The target is regulatory protein zeste from Myrmicinae, possibly a single domain of it.

Target sequence: MQRQKNFSDAEKKSLINLIFLQRDVIENKESDRLIMVKKDKAWADITAQYNVNATIPRSEKSLRNCWDNMKKAARKYCAAIKRESYKTGINFFKNMMKYYRYAHQR

Starting nanobody, numbered sequentially along the chain: EVQLVESGGGVVQPGGSLRLSCVASRIDFSSSSMAWYRQTPGNQRDWLATITSEGRQYYADSVKGRFTVSRDNAKNTVYLQMNSLRPEDTALYYCRDQKDGYWGQGTLVTVSS

Folding the sequences together gives this model.
Amino acid sequence: MQRQKNFSDAEKKSLINLIFLQRDVIENKESDRLIMVKKDKAWADITAQYNVNATIPRSEKSLRNCWDNMKKAARKYCAAIKRESYKTGINFFKNMMKYYRYAHQR
Amino acid sequence: EVQLVESGGGVVQPGGSLRLSCVASRIDFSSSSMAWYRQTPGNQRDWLATITSEGRQYYADSVKGRFTVSRDNAKNTVYLQMNSLRPEDTALYYCRDQKDGYWGQGTLVTVSS
């Protein structure tokens, strides 16, 4: 199949959990060469761990794209509810978990 | 056209060893993590091992200590050294580029007494 299957809520939850453990690297806003190398290593680790128990193996490219889309959706959710506590890094991840549990349950 | 071509499969007795190779073309091999999977009839492909572009290695518990993944970036090749083979290791073995998700055609390993 040339097109990737959509990510399920369970898959998104698995991905969020893995990214959370490496959030300081994955979400580092600096763009110098050393940080970019660390991000690439972190994504390779996340991809390896994600695929250990995955029913559908996902490429790193697919996982990175999924994460970008999840961030976009969570930012819209946070803006809609106007919660100050969800604007920080760790509260953003907690909000992503809540959003995906309620909005995409089933 | 991306191609991943596995080789080195064959028939071996229990306790034996094989080394699989996977040659990649038309991918950015030096920047990609490479992984090995295997599949038995009627089952999904099981992840076995991954080697990152920097050489960091990850293994499934079922093969840790028996299998070793390695790479040679000059040859665009990833290897799987399989030692202490068991009948349950009989499968079709695939390599996969983890960056973009391409699969090889597979190489058959049969471990039988």
């Amino acid at each position: 199949m040339q097109r990737q299957k959509n990510f399920s809520d369970a898959e998104k939850k698995s991905l969020i959990n893995l990214i959370f453990l490496q959030r300081d690297v994955i979400e580092n806003k600096e763009s110098d060469r050393l940080i970019m190398v660390k991000k690439d290593k972190a994504w390779a680790d996340i991809t390896a761990q994600y695929n250990v128990n995955a029913t559908i193996p996902r490429s790193e490219k697919s996982l990175r794209n999924c994460w970008d889309n999840m961030k976009k959706a969570a930012r819209k959710y946070c803006a809609a509810i106007k919660r100050e506590s969800y604007k920080t890094g760790i509260n953003f991840f907690k909000n992503m978990m809540k959003y995906y549990r309620y909005a995409h349950q089933r | 056209e991306v191609q991943l071509v596995e080789s080195g499969g064959g028939v071996v007795q229990p306790g034996g060893s094989l080394r699989l190779s996977c040659v990649a073309s038309r991918i950015d091999f030096s920047s990609s993590s490479m992984a090995w999977y295997r599949q038995t009839p009627g089952n999904q492909r099981d992840w076995l091992a991954t080697i990152t572009s920097e050489g960091r290695q990850y293994y499934a518990d079922s093969v840790k200590g028996r299998f070793t993944v390695s790479r040679d970036n000059a040859k665009n090749t990833v290897y799987l050294q399989m030692n202490s083979l068991r009948p349950e290791d009989t499968a079709l073995y695939y390599c996969r580029d983890q960056k973009d998700g391409y699969w090889g055609q597979g190489t058959l390993v049969t471990v039988s007494s």

Every structure described here, and every gain or loss in binding, is a computational estimate rather than a measurement.

## Mutant 1

Q: The starting binder has no reliable modelled pose, so its contacts are unknown. Do S33→K in CDR1, R56→T in CDR2, and K99→N and G101→F in CDR3 disrupt its predicted association with the target?

A: Yes, predicted association is weakened. The mutant also lacks a reliable pose, so no substitution can be singled out. The start remains the best design so far.

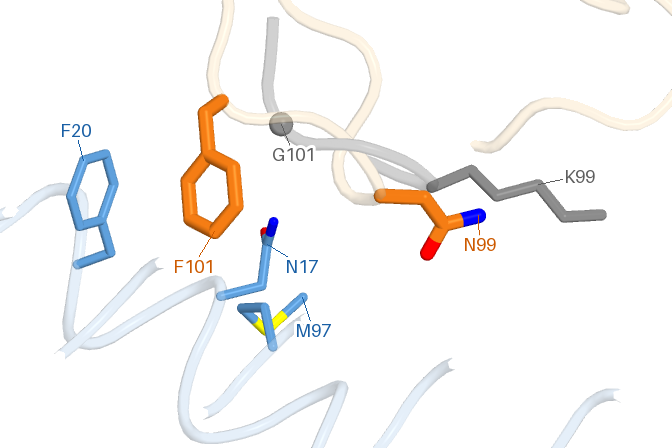
G101→F and K99→N near target N17, F20 and M97, with the old binder overlaid on the new pose, old side chains gray, new ones orange and target residues blue. Here and below, any dashes link polar atoms that lie close in one sampled model; the description keeps to bonds found in a majority of the models.

## Mutant 2

Q: Binder Y58, in CDR2, has no known contacts. Is Y58→R enhancing, neutral or detrimental for predicted affinity?

A: Detrimental, so it is dropped. A flexible, positive side chain replaces an aromatic ring, but no dependable pose shows why that matters.

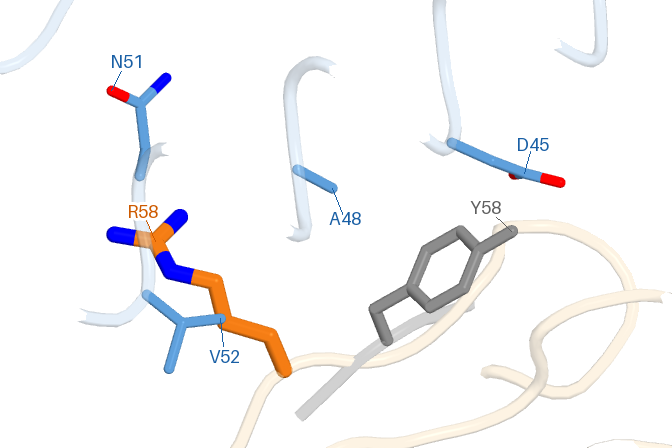
Y58→R near target D45, A48, N51 and V52.

## Mutant 3

Q: How does Q98→K, at a CDR3 position with unknown contacts, change the binder's predicted binding?

A: It erodes predicted binding and is discarded. The placement stays uncertain, leaving the cost of the added charge unexplained.

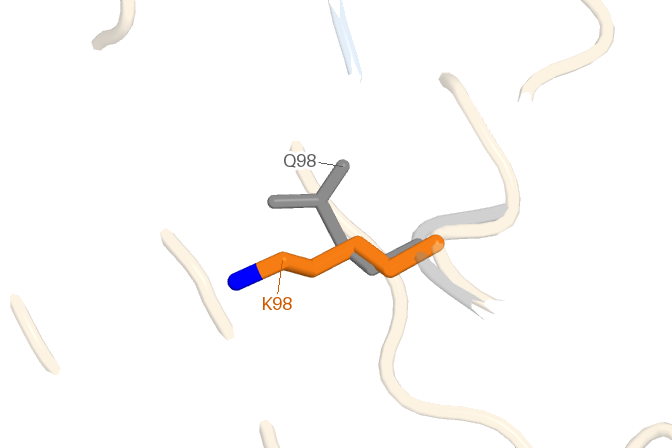
Q98→K with the old binder overlaid on the new pose and no target residue close enough to draw.

## Mutant 4

Q: Binder T52, in CDR2, has no established partner. Does T52→Y disrupt modelled association?

A: Yes, modelled association suffers, and T52 stays. Tyrosine may be too bulky here, though there is no trustworthy pose to check.

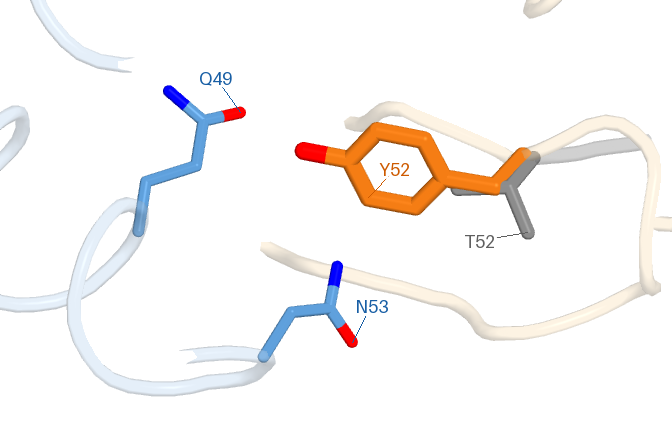
T52→Y near target Q49 and N53, with the old binder overlaid on the new pose.

## Mutant 5

Q: With binder Y58's contacts still unknown, how would you classify Y58→V for predicted affinity: enhancing, neutral or detrimental?

A: Detrimental, and the pose remains unresolved. Valine and arginine both fare worse, suggesting that tyrosine's ring or hydroxyl is useful. Y58 is retained.

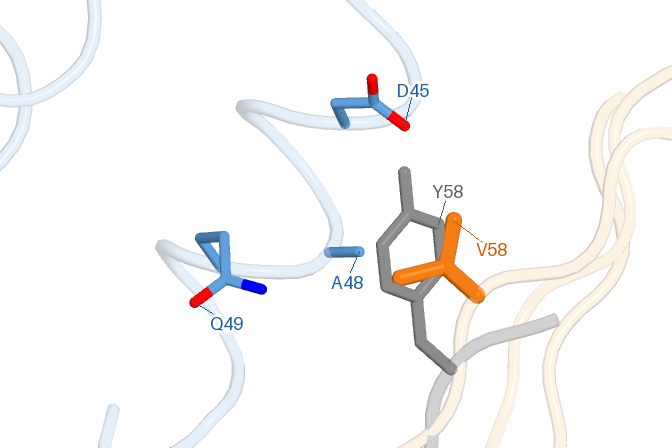
Y58→V near target D45, A48 and Q49.

## Mutant 6

Q: Binder T52, in CDR2, and D100 and G101, in CDR3, have no assigned contacts. What do T52→S, D100→V and G101→K do to computed binding?

A: They reduce computed binding. CDR3 becomes more positive and loses a flexible glycine, but without a credible pose the cause is unclear. The start is still the best design so far.

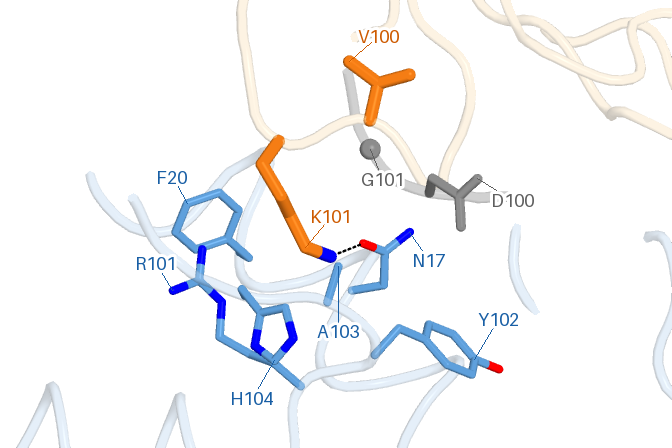
G101→K and D100→V near target N17, F20 and R101 to H104, with the old binder overlaid on the new pose.

## Mutant 7

Q: Binder R96 lies at the base of CDR3, its contacts unknown. Does R96→T disrupt predicted association?

A: No, predicted association is promoted, and this becomes the best design so far. A credible pose emerges, although T96 makes no lasting contact with the target. The benefit may be indirect, perhaps through how CDR3 settles in this particular sequence.

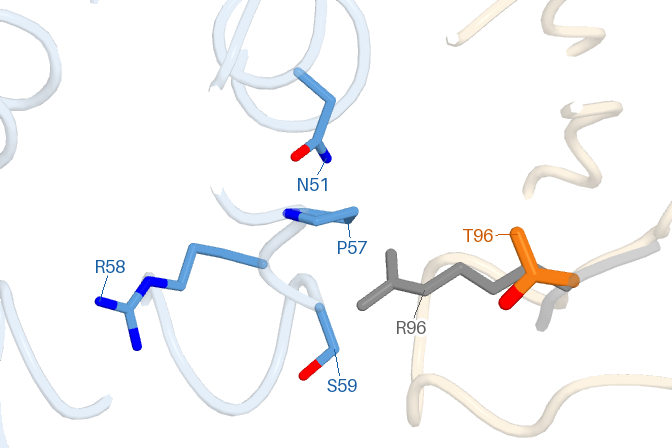
R96→T near target N51, P57, R58 and S59.

## Mutant 8

Q: Binder S33 grazes target A44, binder Y102 brushes target M1, and binder K99 forms backbone-to-backbone hydrogen bonds with target E60 and K61. Are S33→V, K99→L and Y102→W together enhancing, neutral or detrimental for predicted affinity?

A: Strongly detrimental, and all are dropped. The pose is no longer reliable. Each new side chain is more hydrophobic, which may suit this largely polar surface poorly, but their effects cannot be separated.

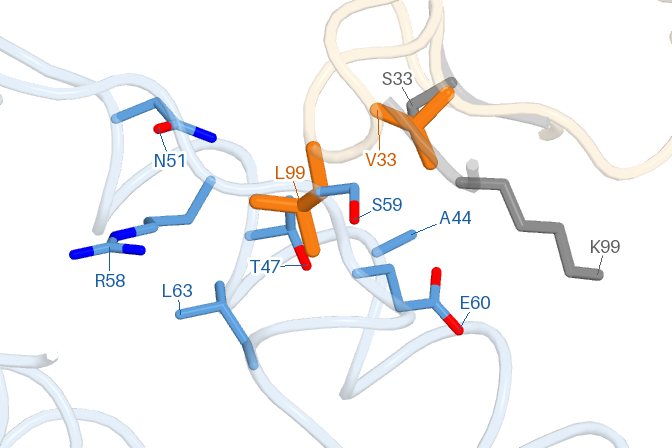
K99→L and S33→V overlaid on the earlier pose, near target A44, T47 and R58 to E60.

## Mutant 9

Q: In the binder, CDR1 residues S30 and S31 make no steady contact, E54 in CDR2 rests against target K41, and K99 bonds to the backbone of target E60 and K61. How do S30→R, S31→R, E54→G and K99→R change predicted binding?

A: They boost predicted binding, and all four enter the best design so far. Binder R31 forms a salt bridge with target D40, and R99 preserves the backbone bonds, while R30 and G54 have no stable partner. The new charge pair is a plausible contributor, though it is not tested alone.

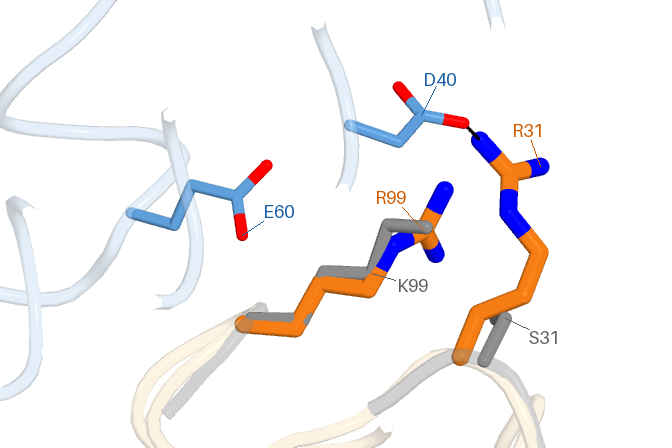
K99→R and S31→R near target D40 and E60.

## Mutant 10

Q: Binder R30 and G54 have no stable partner, and R31 pairs with target D40. Binder Q98 packs against target T47 and bonds backbone to backbone with target E60. Do R30→S, R31→T, G54→D and Q98→L disrupt modelled association?

A: Yes, modelled association is severely disrupted, and the set is rejected. No convincing pose remains. Threonine cannot form the salt bridge, and leucine removes a polar group from the interface; either could contribute.

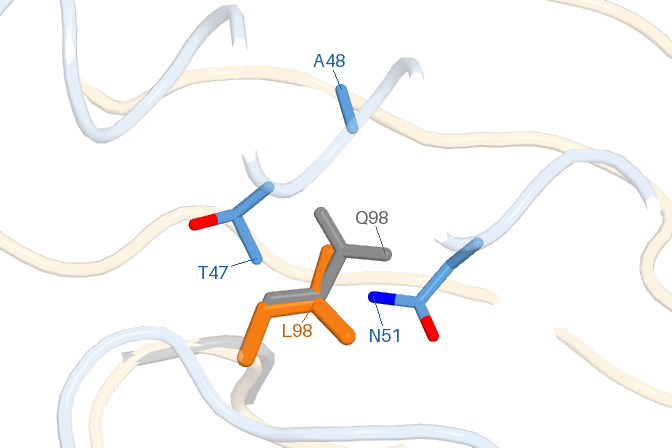
Q98→L near target T47, A48 and N51.

## Mutant 11

Q: Binder R31 pairs with target D40, and binder R56 skims target D45. Binder Q98 and R99 hold the target backbone at E60 and K61, with Q98 also against target T47. Are R31→K, R56→S, Q98→N and R99→K enhancing, neutral or detrimental for predicted affinity?

A: Strongly detrimental, so none is kept. The binder adopts a different pose, in which K31 and S56 have no steady contacts. Its N98 lies against target L18 and L21 and hydrogen-bonds to target Q49, while K99 makes a backbone hydrogen bond to target R101. Even conservative substitutions, taken together, can apparently unseat the binder.

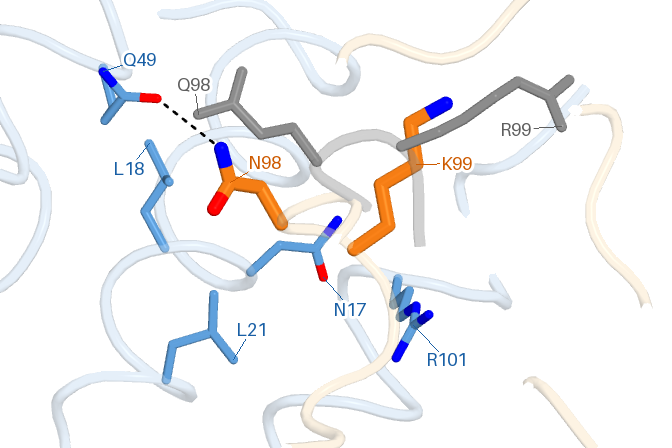
Q98→N and R99→K near target N17, L18, L21, Q49 and R101, with the old binder overlaid on the new pose.

## Mutant 12

Q: Binder Q98 contacts target T47 and the backbone of target E60. What does Q98→D alone do to computed binding?

A: It sharply erodes computed binding, and Q98 stays. The pose becomes uncertain. A shorter, negative side chain may be poorly accommodated with these binder neighbours, but the contacts do not show why.

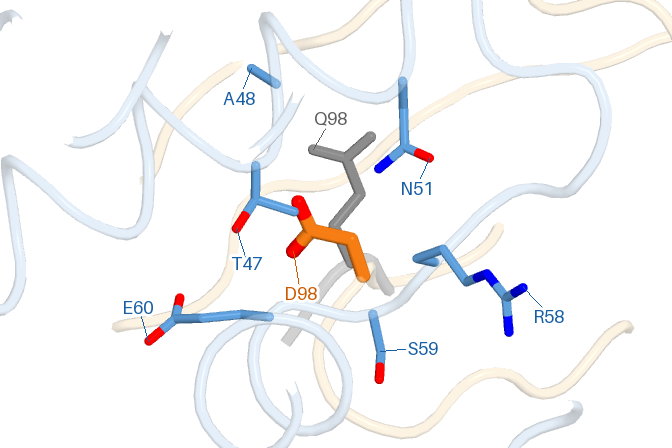
Q98→D overlaid on the earlier pose, near target T47, A48, N51 and E60.

## Mutant 13

Q: Binder R56 lightly touches target D45, binder T96 has no steady contact, and binder Q98 meets target T47 and E60. Do R56→T, T96→R and Q98→E disrupt predicted association?

A: Yes, predicted association weakens, and the mutant is set aside. Binder R96 packs against target P57 and hydrogen-bonds to its backbone. Binder E98 keeps the E60 bond and trades target T47 for a hydrogen bond to target N51. Elsewhere, binder T52 meets target A44, and binder Y58 packs against and hydrogen-bonds to target D45. However, T56 has no partner and the R31 salt bridge disappears, which may outweigh these additions.

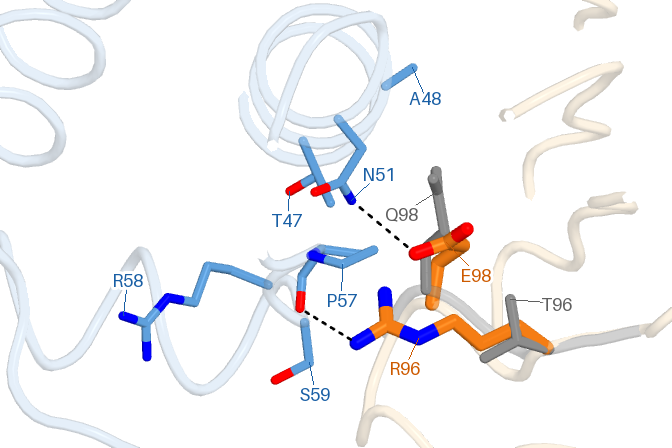
Q98→E and T96→R near target T47, N51, P57 and R58.

## Mutant 14

Q: Binder G101 only just reaches target S59. Is G101→T enhancing, neutral or detrimental for predicted affinity?

A: Strongly detrimental, with no dependable pose, so G101 stays. So faint a contact hardly explains the loss. Glycine may permit a backbone shape or close approach that larger residues prevent, consistent with mutants 1 and 6, which also replace it.

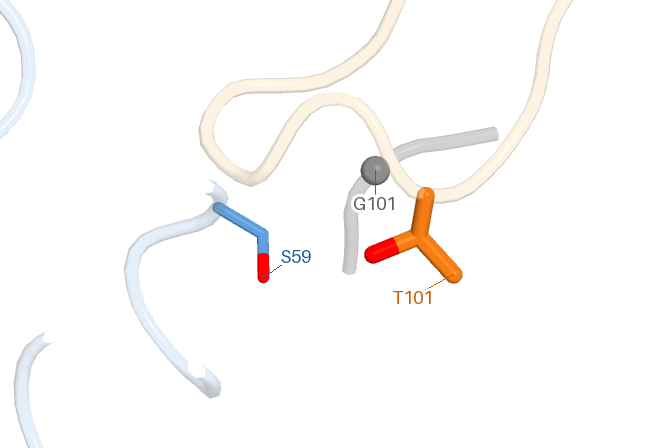
G101→T overlaid on the earlier pose, near target S59.

## Mutant 15

Q: Binder R99 bonds backbone to backbone with target E60 and K61. How does R99→Y change modelled binding?

A: It greatly reduces modelled binding and is discarded. The pose loses its reliability. Although the bonds use the backbone, the side chain evidently matters: a flexible, positive one may fit beside acidic target E60 better than a rigid ring.

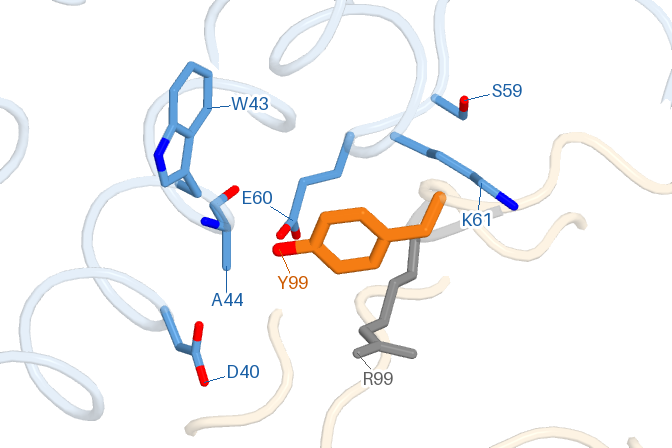
R99→Y overlaid on the earlier pose, near target D40, W43, E60 and K61.

## Mutant 16

Q: Binder R56 grazes target D45, binder T96 lacks a partner, and binder Q98 contacts target T47 and E60. Do R56→N, T96→R and Q98→D disrupt predicted association?

A: No, predicted association is promoted, making this the best design so far. Binder N56 hydrogen-bonds to target D45, R96 rests on target P57, and D98 keeps both of glutamine's contacts. Binder T50 and T52 gain packing against target A48 and A44 respectively, binder Y58 gains a hydrogen bond to D45, and the R31 salt bridge survives.

Since Q98→D alone is strongly detrimental, its effect depends on one or both accompanying substitutions. Binder R96 might offset the negative charge, while N56 might help seat CDR2 against the target helix.

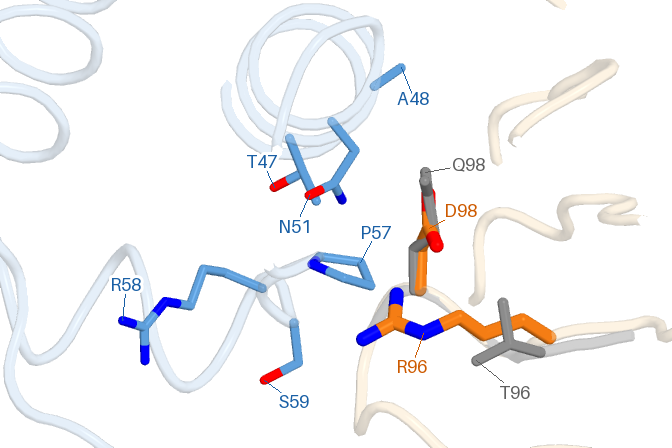
Q98→D and T96→R near target T47, N51, P57 and R58.

## Mutant 17

Q: Binder T52 packs against target A44, which binder S53 brushes. Binder R96 rests on target P57, and binder D100 skims target S59 and K61. Are T52→V, S53→V, R96→E and D100→Y enhancing, neutral or detrimental for predicted affinity?

A: Strongly detrimental, and none is carried forward. No reliable pose is found. Reversing the charge at 96 puts an acid close to binder D98, and CDR2 loses two hydroxyls, but no single cause is isolated.

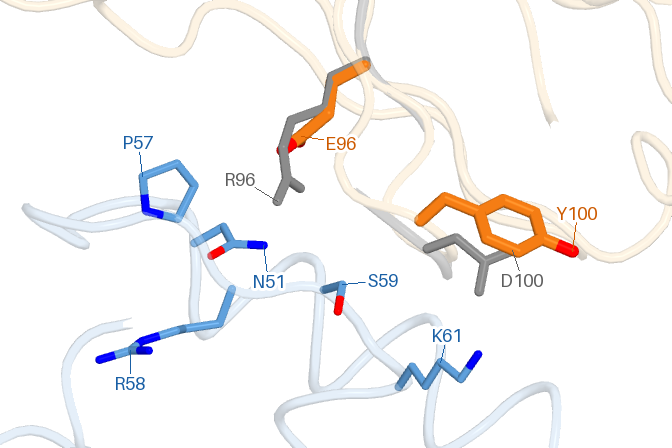
R96→E and D100→Y overlaid on the earlier pose, near target P57, R58, S59 and K61.

## Mutant 18

Q: Binder S33 and S53 lightly touch target A44, binder D98 contacts target T47 and E60, and binder D100 grazes target S59 and K61. How do S33→G, S53→D, D98→E and D100→I change computed binding?

A: They sharply erode computed binding and are dropped. The placement becomes uncertain. Aspartate at 53 may be repelled by target D40 and D45, or CDR3 may need its short acidic side chains; the combination leaves this open.

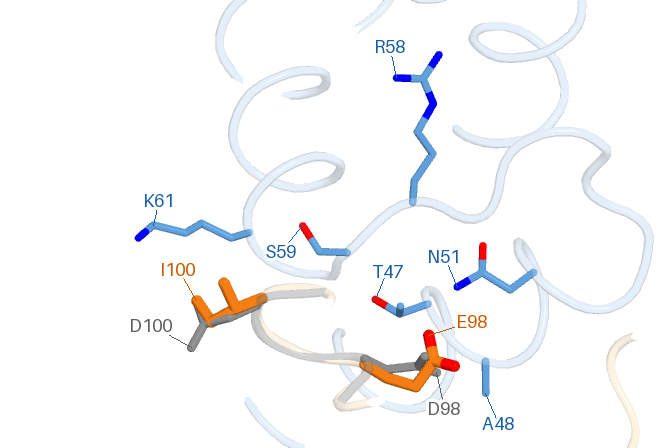
D98→E and D100→I overlaid on the earlier pose, near target T47, N51, S59 and K61.

## What the predictions favor

Mutant 16 is the best design overall. It is predicted to bind far better than the start, with moderate confidence in its interface, and carries S30→R, S31→R, E54→G, R56→N, Q98→D and K99→R.

Final sequence: EVQLVESGGGVVQPGGSLRLSCVASRIDFRRSSMAWYRQTPGNQRDWLATITSGGNQYYADSVKGRFTVSRDNAKNTVYLQMNSLRPEDTALYYCRDDRDGYWGQGTLVTVSS

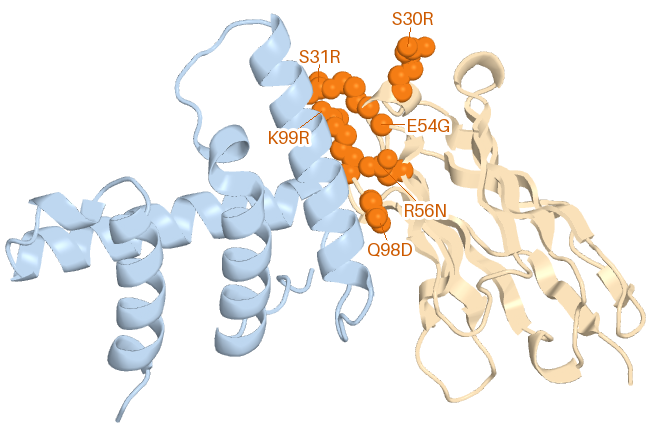
The whole final complex, with the target pale blue, the binder pale orange and side chains that differ from the start as orange spheres.

Along the target helix from D40 to V52, the predictions favor polar partners for the acids and close packing between them. Binder R31 supplies a positive charge for target D40. Binder N56 and Y58 donate hydrogen bonds to target D45, and Y58 also bonds to target Q49 and packs against A48 and Q49. Small threonines at binder 50 and 52 cover target A48 and A44, while framework W47 lies against target V52.

At target P57 to K61, the predictions favor a CDR3 that pairs backbone to backbone through positions 98 and 99. Position 99 suits a long, positive side chain, and 101 suits glycine. Aspartate at 98, against target T47, is favored in the company of binder N56 and R96, the latter resting on target P57.

The predictions argue against losing the D40 salt bridge, replacing binder Y58 or G101, putting bulky rings at binder 52 or 99, and introducing D98 on its own.